Engineer: The target is MJ0123, an uncharacterized protein from Methanocaldococcus jannaschii. The site spans several helices and a neighbouring loop.

Target sequence: MKINENKKDIKDIVNEILISLNINESINIEIKPMKQKIASFSFKTKTLRLNKYVVENFDEELLHYIILHELIHFKIKSINHGIKFENELRNYFSKNECDEIELKIIQKLI

Starting nanobody: DVQLVESGGGLVQAGGSLRLSCAASGFSIRNYVMYWGRQAPGKGREWVSGILPSGGKTAYASSVKGRFTISRDNAKNTLYLQMNNLKPEDTALYYCARAPFVFDFFDGLDYWGQGTQVTVSS

This is the structural model for those sequences.
Amino acid sequence: MKINENKKDIKDIVNEILISLNINESINIEIKPMKQKIASFSFKTKTLRLNKYVVENFDEELLHYIILHELIHFKIKSINHGIKFENELRNYFSKNECDEIELKIIQKLI
Amino acid sequence: DVQLVESGGGLVQAGGSLRLSCAASGFSIRNYVMYWGRQAPGKGREWVSGILPSGGKTAYASSVKGRFTISRDNAKNTLYLQMNNLKPEDTALYYCARAPFVFDFFDGLDYWGQGTQVTVSS
């Protein structure tokens, strides 16, 4: 299997974000075909699941955002996108930046 | 509660035009990226178009680019889809959506309206 030499390994991106969020817990990473989601996090198994197509076809900016989003849920121990989630996300991106990134993500999937 | 109500669908001949509306209640669209999606008989859901809260940037599926125009009127809390040069393959149930995030766009139907039927005859 040939690795794209211009793209960081997904594990390195995850580790950078864990450090940035001050998450000291270890997590499992699964990359698999997914029909209904681009990513998910399981609190029970501490597993970050990433869509194989997304990992292979999205650039680092979009992958960073997707992984950050899921790991914020882990950090705050909540699936809620309320104020705790928003406060963490705003340490990294403004509302406008988030909106633009999310529109880029949908554009690549449609 | 959040509610999205689509209207403006109907039967139209190929090459014709329709304008869909999506009236939102229970929240202000001013703060959200808003989307149109569609589902043809026997097919999965397909994203059609999206628009930023400001209205300044839009996205379109390649199958509709150049023919469809998404717009929003934040003061009326209403989202629009102008559909020109309609083709039989555009036949579908059209939904507007507020997805708080695109990660689960095939789950959480609570953020989609009931839809409005568009049928394009040859």

Analyst: Structures and binding outcomes here are all computed, not measured. Each step is compared with the template, the best design so far. Substitutions are always in the nanobody, numbered sequentially along its chain.

Engineer: In CDR3, Phe101 grazes target Glu102, Phe103 contacts target Ile38, Ile66 and His69, and Phe106 meets target Gln36. Would Phe101→Tyr, Phe103→Ser and Phe106→His together mature affinity?

Analyst: No, they probably erode predicted affinity. No reliable pose emerges, perhaps because the Phe103 ring is lost, though no substitution is isolated.

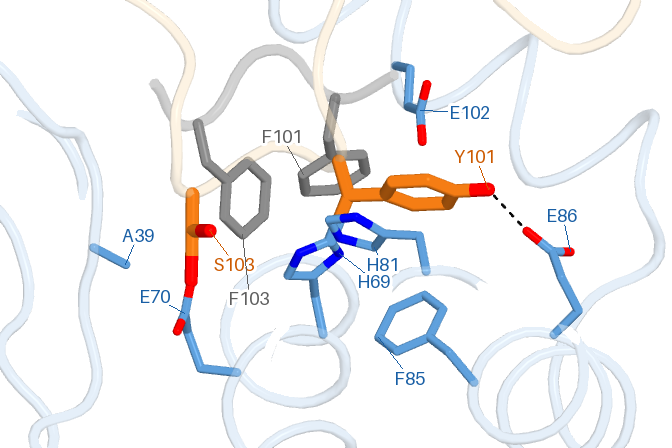
Phe103→Ser and Phe101→Tyr near target His69 and Glu102, with old side chains gray, new ones orange and target residues blue. Only one of the repeated predictions is pictured each time, with dashes for its possible hydrogen bonds; the description keeps to bonds found in a majority of the models.

Engineer: What happens with Phe106→Gln alone, replacing the ring against target Gln36?

Analyst: Predicted binding is roughly unchanged, so the template stays. Gln106 meets target Lys37, while binder Trp47, Lys57 and Phe105 gain target Gln107, Glu100 and Gln36, respectively. That ring seems dispensable.

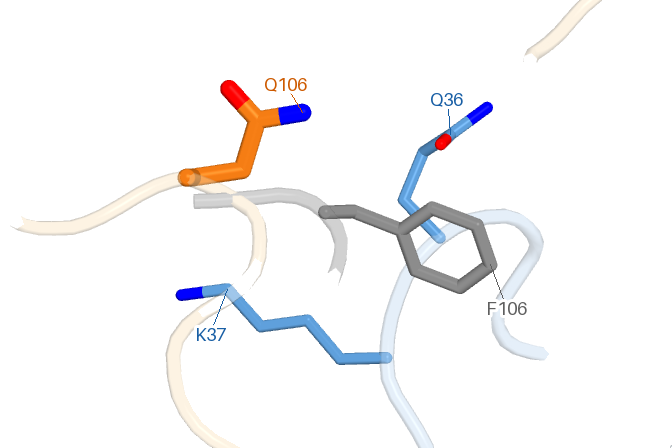
Phe106→Gln beside target Gln36 and Lys37.

Engineer: Lys57 in CDR2 rests on target Leu103. Does Lys57→Phe favour binding?

Analyst: The prediction disfavours it, and the pose becomes uncertain. A rigid ring may fit poorly where a flexible chain lies.

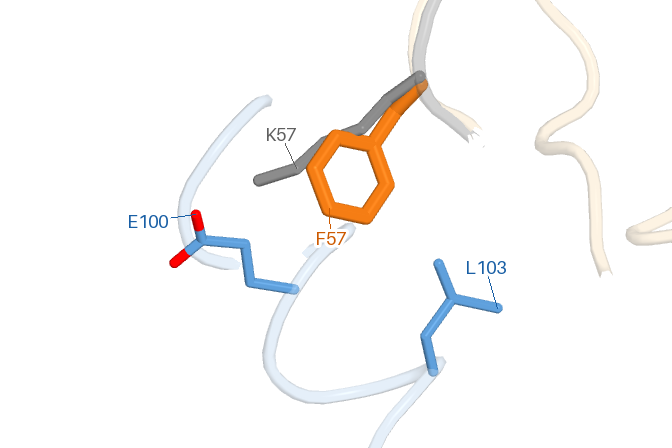
Lys57→Phe near target Glu100 and Leu103.

Engineer: Unlike Lys57, Gly55 in CDR2 and Asp104 in CDR3 lack steady contacts. Is combining Gly55→Ser, Lys57→Leu and Asp104→Glu an upgrade?

Analyst: Yes, a predicted upgrade, and the new template. Ser55 meets target Asp99, Leu57 covers target Asp99 and Leu103, and Glu104 brushes target Gln36 and Lys37. The pose shifts: binder Leu52 gains target Glu102 and Ile106, while binder Asn31, Val33 and Trp47 lose target Lys95, Asp99 and Ile106, respectively. Nonpolar packing along the helix may improve, but the credit belongs to the set.

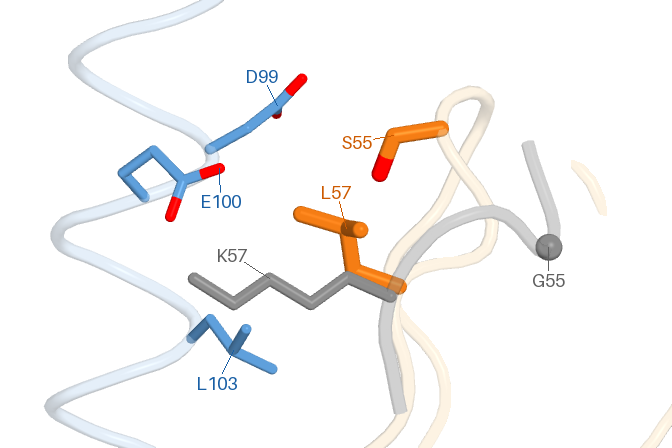
Lys57→Leu and Gly55→Ser near target Asp99 and Leu103.

Engineer: Ala59 in CDR2 sits against target Ile106 and Gln107. Would Ala59→Met be affinity-maturing?

Analyst: No, computed affinity erodes sharply, with no dependable pose. There is probably little room for a longer side chain.

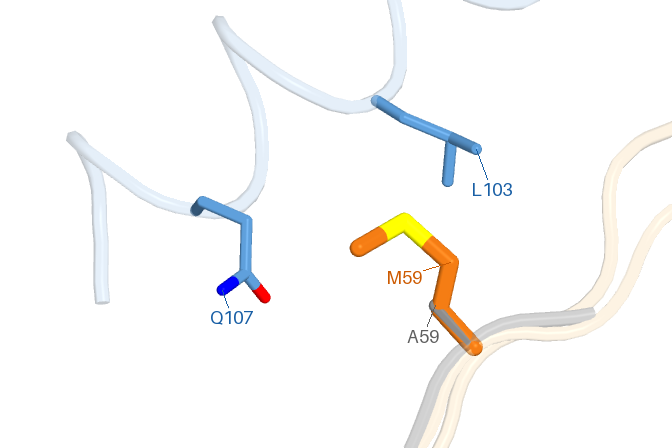
Ala59→Met near target Leu103 and Gln107.

Engineer: Val102 in CDR3 touches target Glu102, Ile105 and Ile106. What happens with Val102→Asn?

Analyst: Predicted binding gets far weaker, and the placement is unclear. A polar amide likely suits those isoleucines poorly.

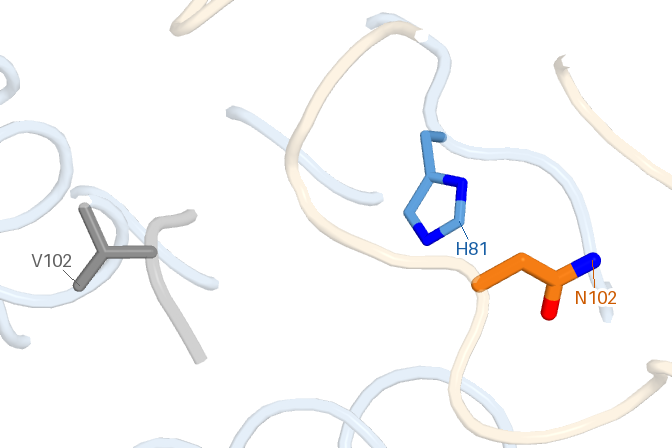
Val102→Asn near target His81.

Engineer: Leu52 in CDR2 contacts target Asp99, Glu102, Leu103 and Ile106, Ala59 meets the same helix, and Gly108 in CDR3 skims target Gln36. Do Leu52→Val, Ala59→Phe and Gly108→Tyr favour binding?

Analyst: They strongly disfavour it in the model, leaving no settled pose. Crowding at 59 would echo the methionine result, but any of them could contribute.

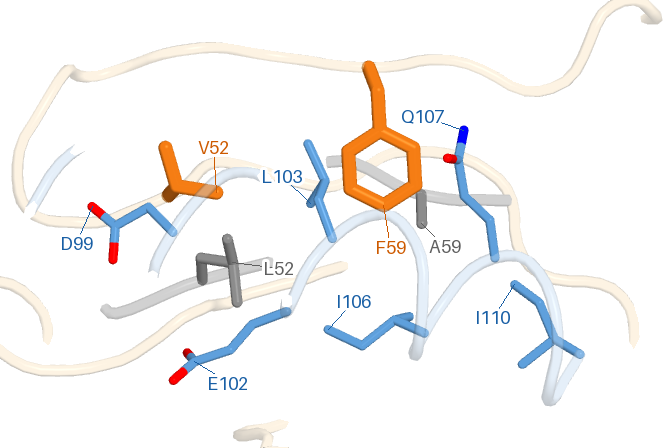
Leu52→Val and Ala59→Phe near target Leu103, Ile106 and Gln107.

Engineer: Phe103 lies against target Ile38, Ile66 and His69, with a backbone hydrogen bond to Ile38. Leu57 and Ala59 touch the helix. Is Leu57→Ile with Ala59→Asn and Phe103→Leu an upgrade?

Analyst: No, a large predicted downgrade. Both patches may be disturbed, but without a trustworthy pose the cause stays open.

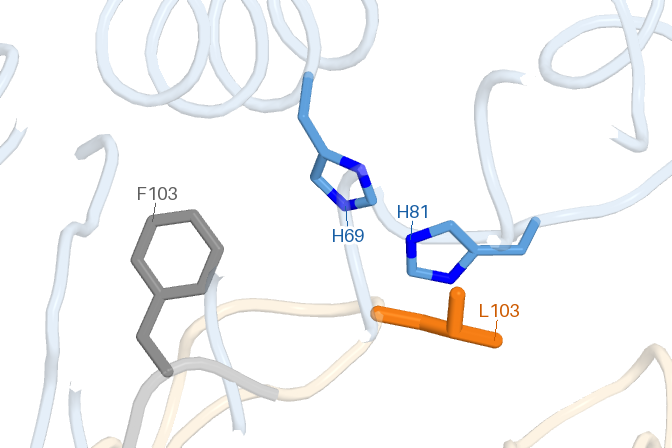
Phe103→Leu near target His69 and His81.

Engineer: Phe105 in CDR3 contacts target Ile38, Asn51 and Leu109, and its backbone hydrogen-bonds to that of target Gln36. Would Phe105→Tyr mature affinity?

Analyst: No, expected affinity falls steeply and the pose is unresolved. The added hydroxyl may be crowded, or buried without a partner.

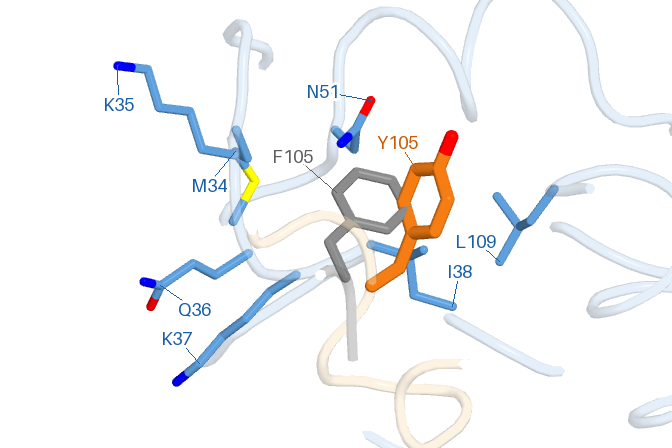
Phe105→Tyr among target Ile38, Asn51 and Leu109.

Engineer: What happens if Leu57→Ala shortens the side chain lying on target Asp99 and Leu103?

Analyst: Modelled binding gets much weaker, with no clear placement. Alanine presumably cannot reach far enough to cover the target's leucine.

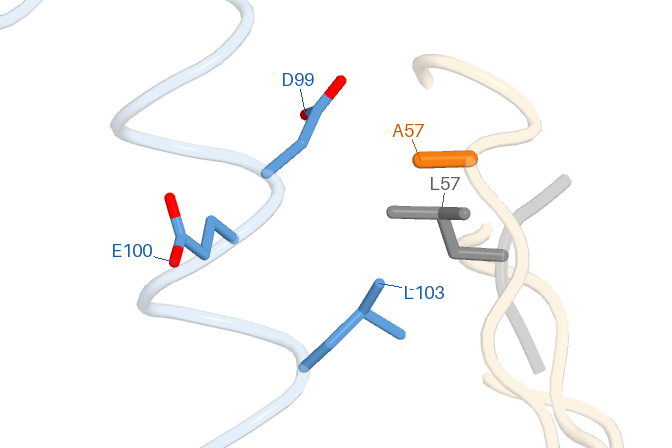
Leu57→Ala near target Asp99 and Leu103.

Engineer: Phe101 now touches target His69 and His81, while Phe105 and Gly108 lie by target Gln36. Does a step with Phe101→Gln, Phe105→Arg and Gly108→Leu favour binding?

Analyst: It heavily disfavours predicted binding, and no firm pose results. Arginine's charge near target Ile38 and Leu109 is one suspect among the changes.

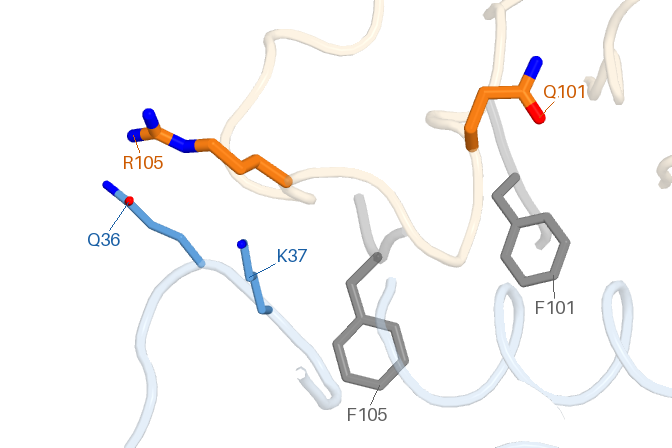
Phe105→Arg and Phe101→Gln with target Gln36 and Lys37.

Engineer: Is Phe103→Glu an upgrade, replacing the ring against target Ile38, Ile66 and His69?

Analyst: No, a severe computed downgrade, without a credible pose. Burying a carboxylate between isoleucines is likely costly.

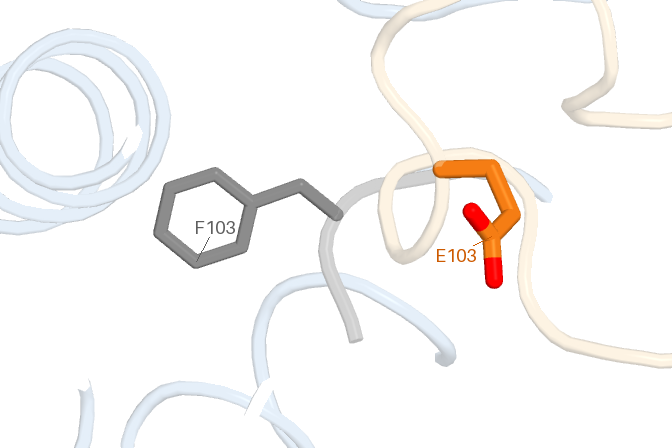
Phe103→Glu, with no target residue close enough to draw.

Engineer: Would Phe105→Leu mature affinity, replacing the ring on target Ile38, Asn51 and Leu109?

Analyst: Yes, predicted affinity rises greatly, and this becomes the template. Leu105 keeps the backbone bond and target Ile38 and Leu109, gives up Asn51, and nestles against target Lys35, Gln36 and Lys37. A smaller hydrophobic group seems to fit this loop more closely.

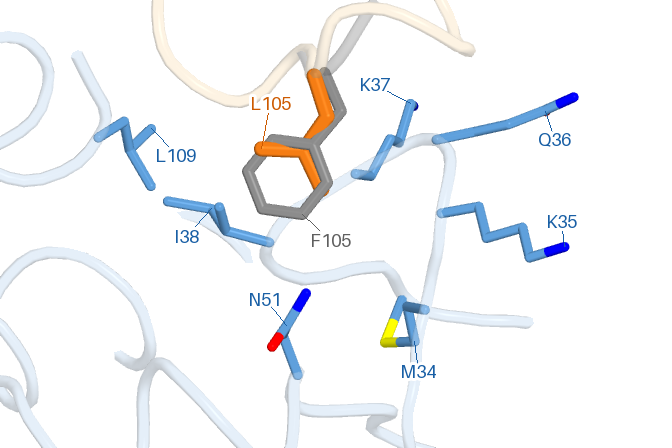
Phe105→Leu among target Lys35, Gln36, Lys37, Ile38 and Leu109.

Engineer: Leu57 still covers target Asp99 and Leu103. What happens with Leu57→Ile alone?

Analyst: Computed binding weakens drastically, and the pose is in doubt. Isoleucine is the same size but branches nearer the backbone, so shape apparently matters.

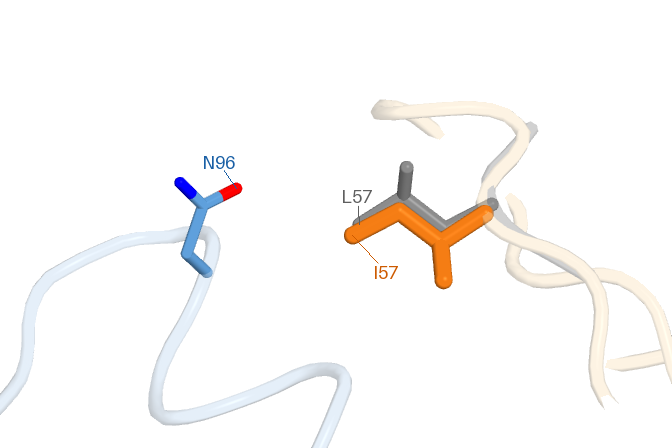
Leu57→Ile near target Asn96.

Engineer: In CDR3, Phe101 contacts target His69 and Glu102, Val102 meets target Glu102 and Ile106, and Asp107 touches target Lys35. Do Phe101→Gln, Val102→Thr and Asp107→Leu favour binding?

Analyst: The prediction strongly disfavours them and offers no reliable placement. Polarity at binder position 102 may hurt, as with asparagine, but this step cannot separate the effects.

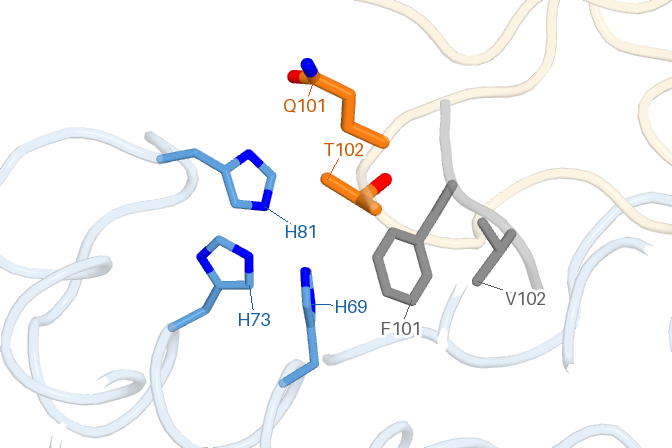
Val102→Thr and Phe101→Gln near target His69, His73 and His81.

Engineer: Is Phe101→Leu alone an upgrade, beside target His69 and Glu102?

Analyst: No, a major predicted downgrade. The pose is uncertain, and the contacts don't explain why.

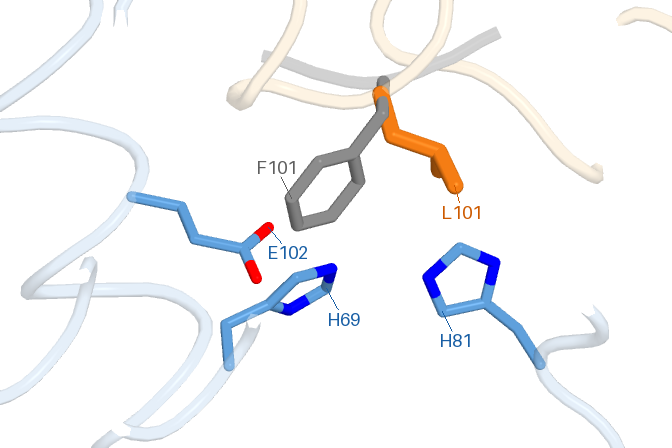
Phe101→Leu near target His69, His81 and Glu102.

Engineer: Ala59 faces target Ile106 and Gln107, Leu105 lines the target loop, and Asp107 meets target Lys35. Would Ala59→His, Leu105→Gln and Asp107→Tyr mature affinity?

Analyst: No, modelled affinity erodes badly, with no convincing pose. Bulk at 59, polarity at 105 or lost charge at 107 could each contribute.

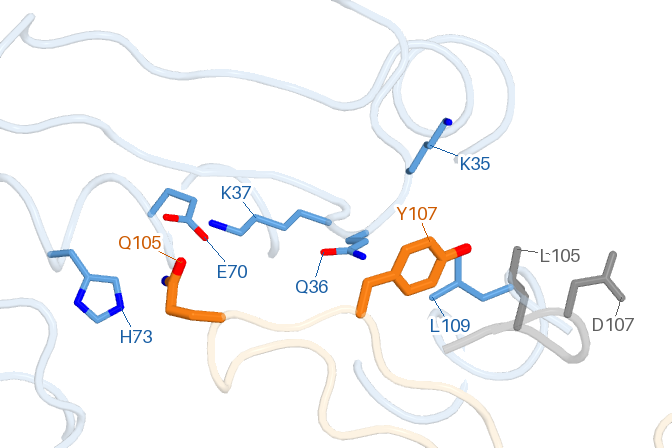
Leu105→Gln and Asp107→Tyr near target Lys35, Gln36 and Leu109.

Engineer: Leu105 touches target Lys35 through Ile38, plus Leu109. What happens with Leu105→Met?

Analyst: Predicted binding gets weaker, although methionine keeps the same partners. Binder Leu52, Phe101 and Phe103 gain contacts, but Trp47 loses target Ile110 and Asp107 loses target Lys35. Those losses, or methionine's greater flexibility, may be responsible.

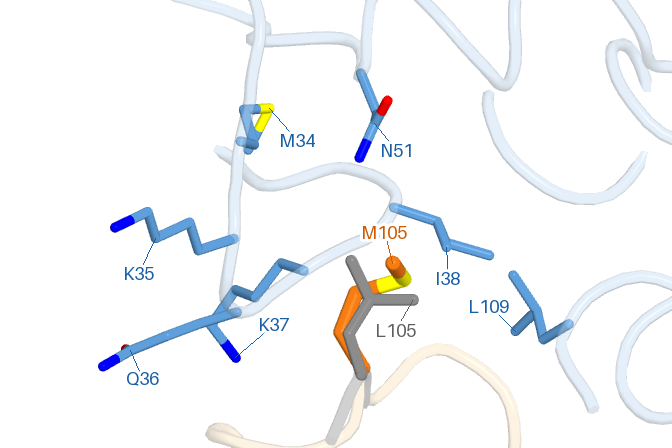
Leu105→Met among target Gln36, Ile38 and Leu109.

Engineer: Does Phe101→Ser favour binding, replacing the ring on target His69 and Glu102?

Analyst: It favours predicted binding and becomes the template. Ser101 has no steady contact, but binder Leu52 picks up target Asp99 and Phe103 adds target Tyr65. A small residue may let its neighbours settle in a way that leucine does not.

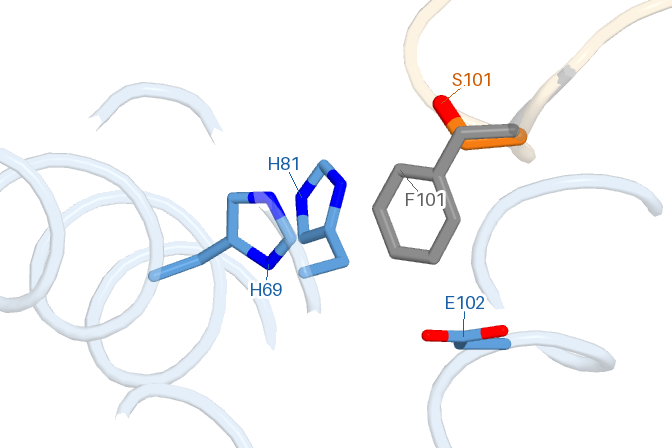
Phe101→Ser near target His69, His81 and Glu102.

Engineer: Which design ranks highest overall?

Analyst: The one carrying Gly55→Ser, Lys57→Leu, Phe101→Ser, Asp104→Glu and Phe105→Leu. It is predicted to bind far better than the start, with a confidently modelled interface.

Final sequence: DVQLVESGGGLVQAGGSLRLSCAASGFSIRNYVMYWGRQAPGKGREWVSGILPSSGLTAYASSVKGRFTISRDNAKNTLYLQMNNLKPEDTALYYCARAPSVFELFDGLDYWGQGTQVTVSS

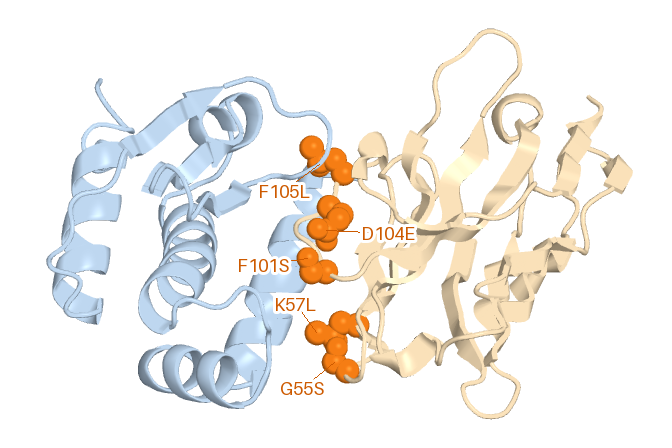
The final complex, with the target pale blue, the binder pale orange and side chains differing from the start as orange spheres.

Engineer: What does this target want from a binder?

Analyst: Along the target helix from Asp99 to Gln107, the predictions favour closely fitted nonpolar side chains: binder Leu52, Leu57, a small Ala59 and Val102. In CDR3 they favour Phe103 against target Ile38, Tyr65, Ile66 and His69, and Leu105 against the loop, both with backbone hydrogen bonds, plus a small serine at 101. Binder Glu104 forms a salt bridge with target Lys37, though its benefit is never isolated.

On the binder, the predictions argue against bulk at 59, leucine at 101, polarity at 102, charge at 103, tyrosine or methionine at 105, and alanine, isoleucine or phenylalanine at 57. Hydrophobic side chains appear to help only where their shape fits.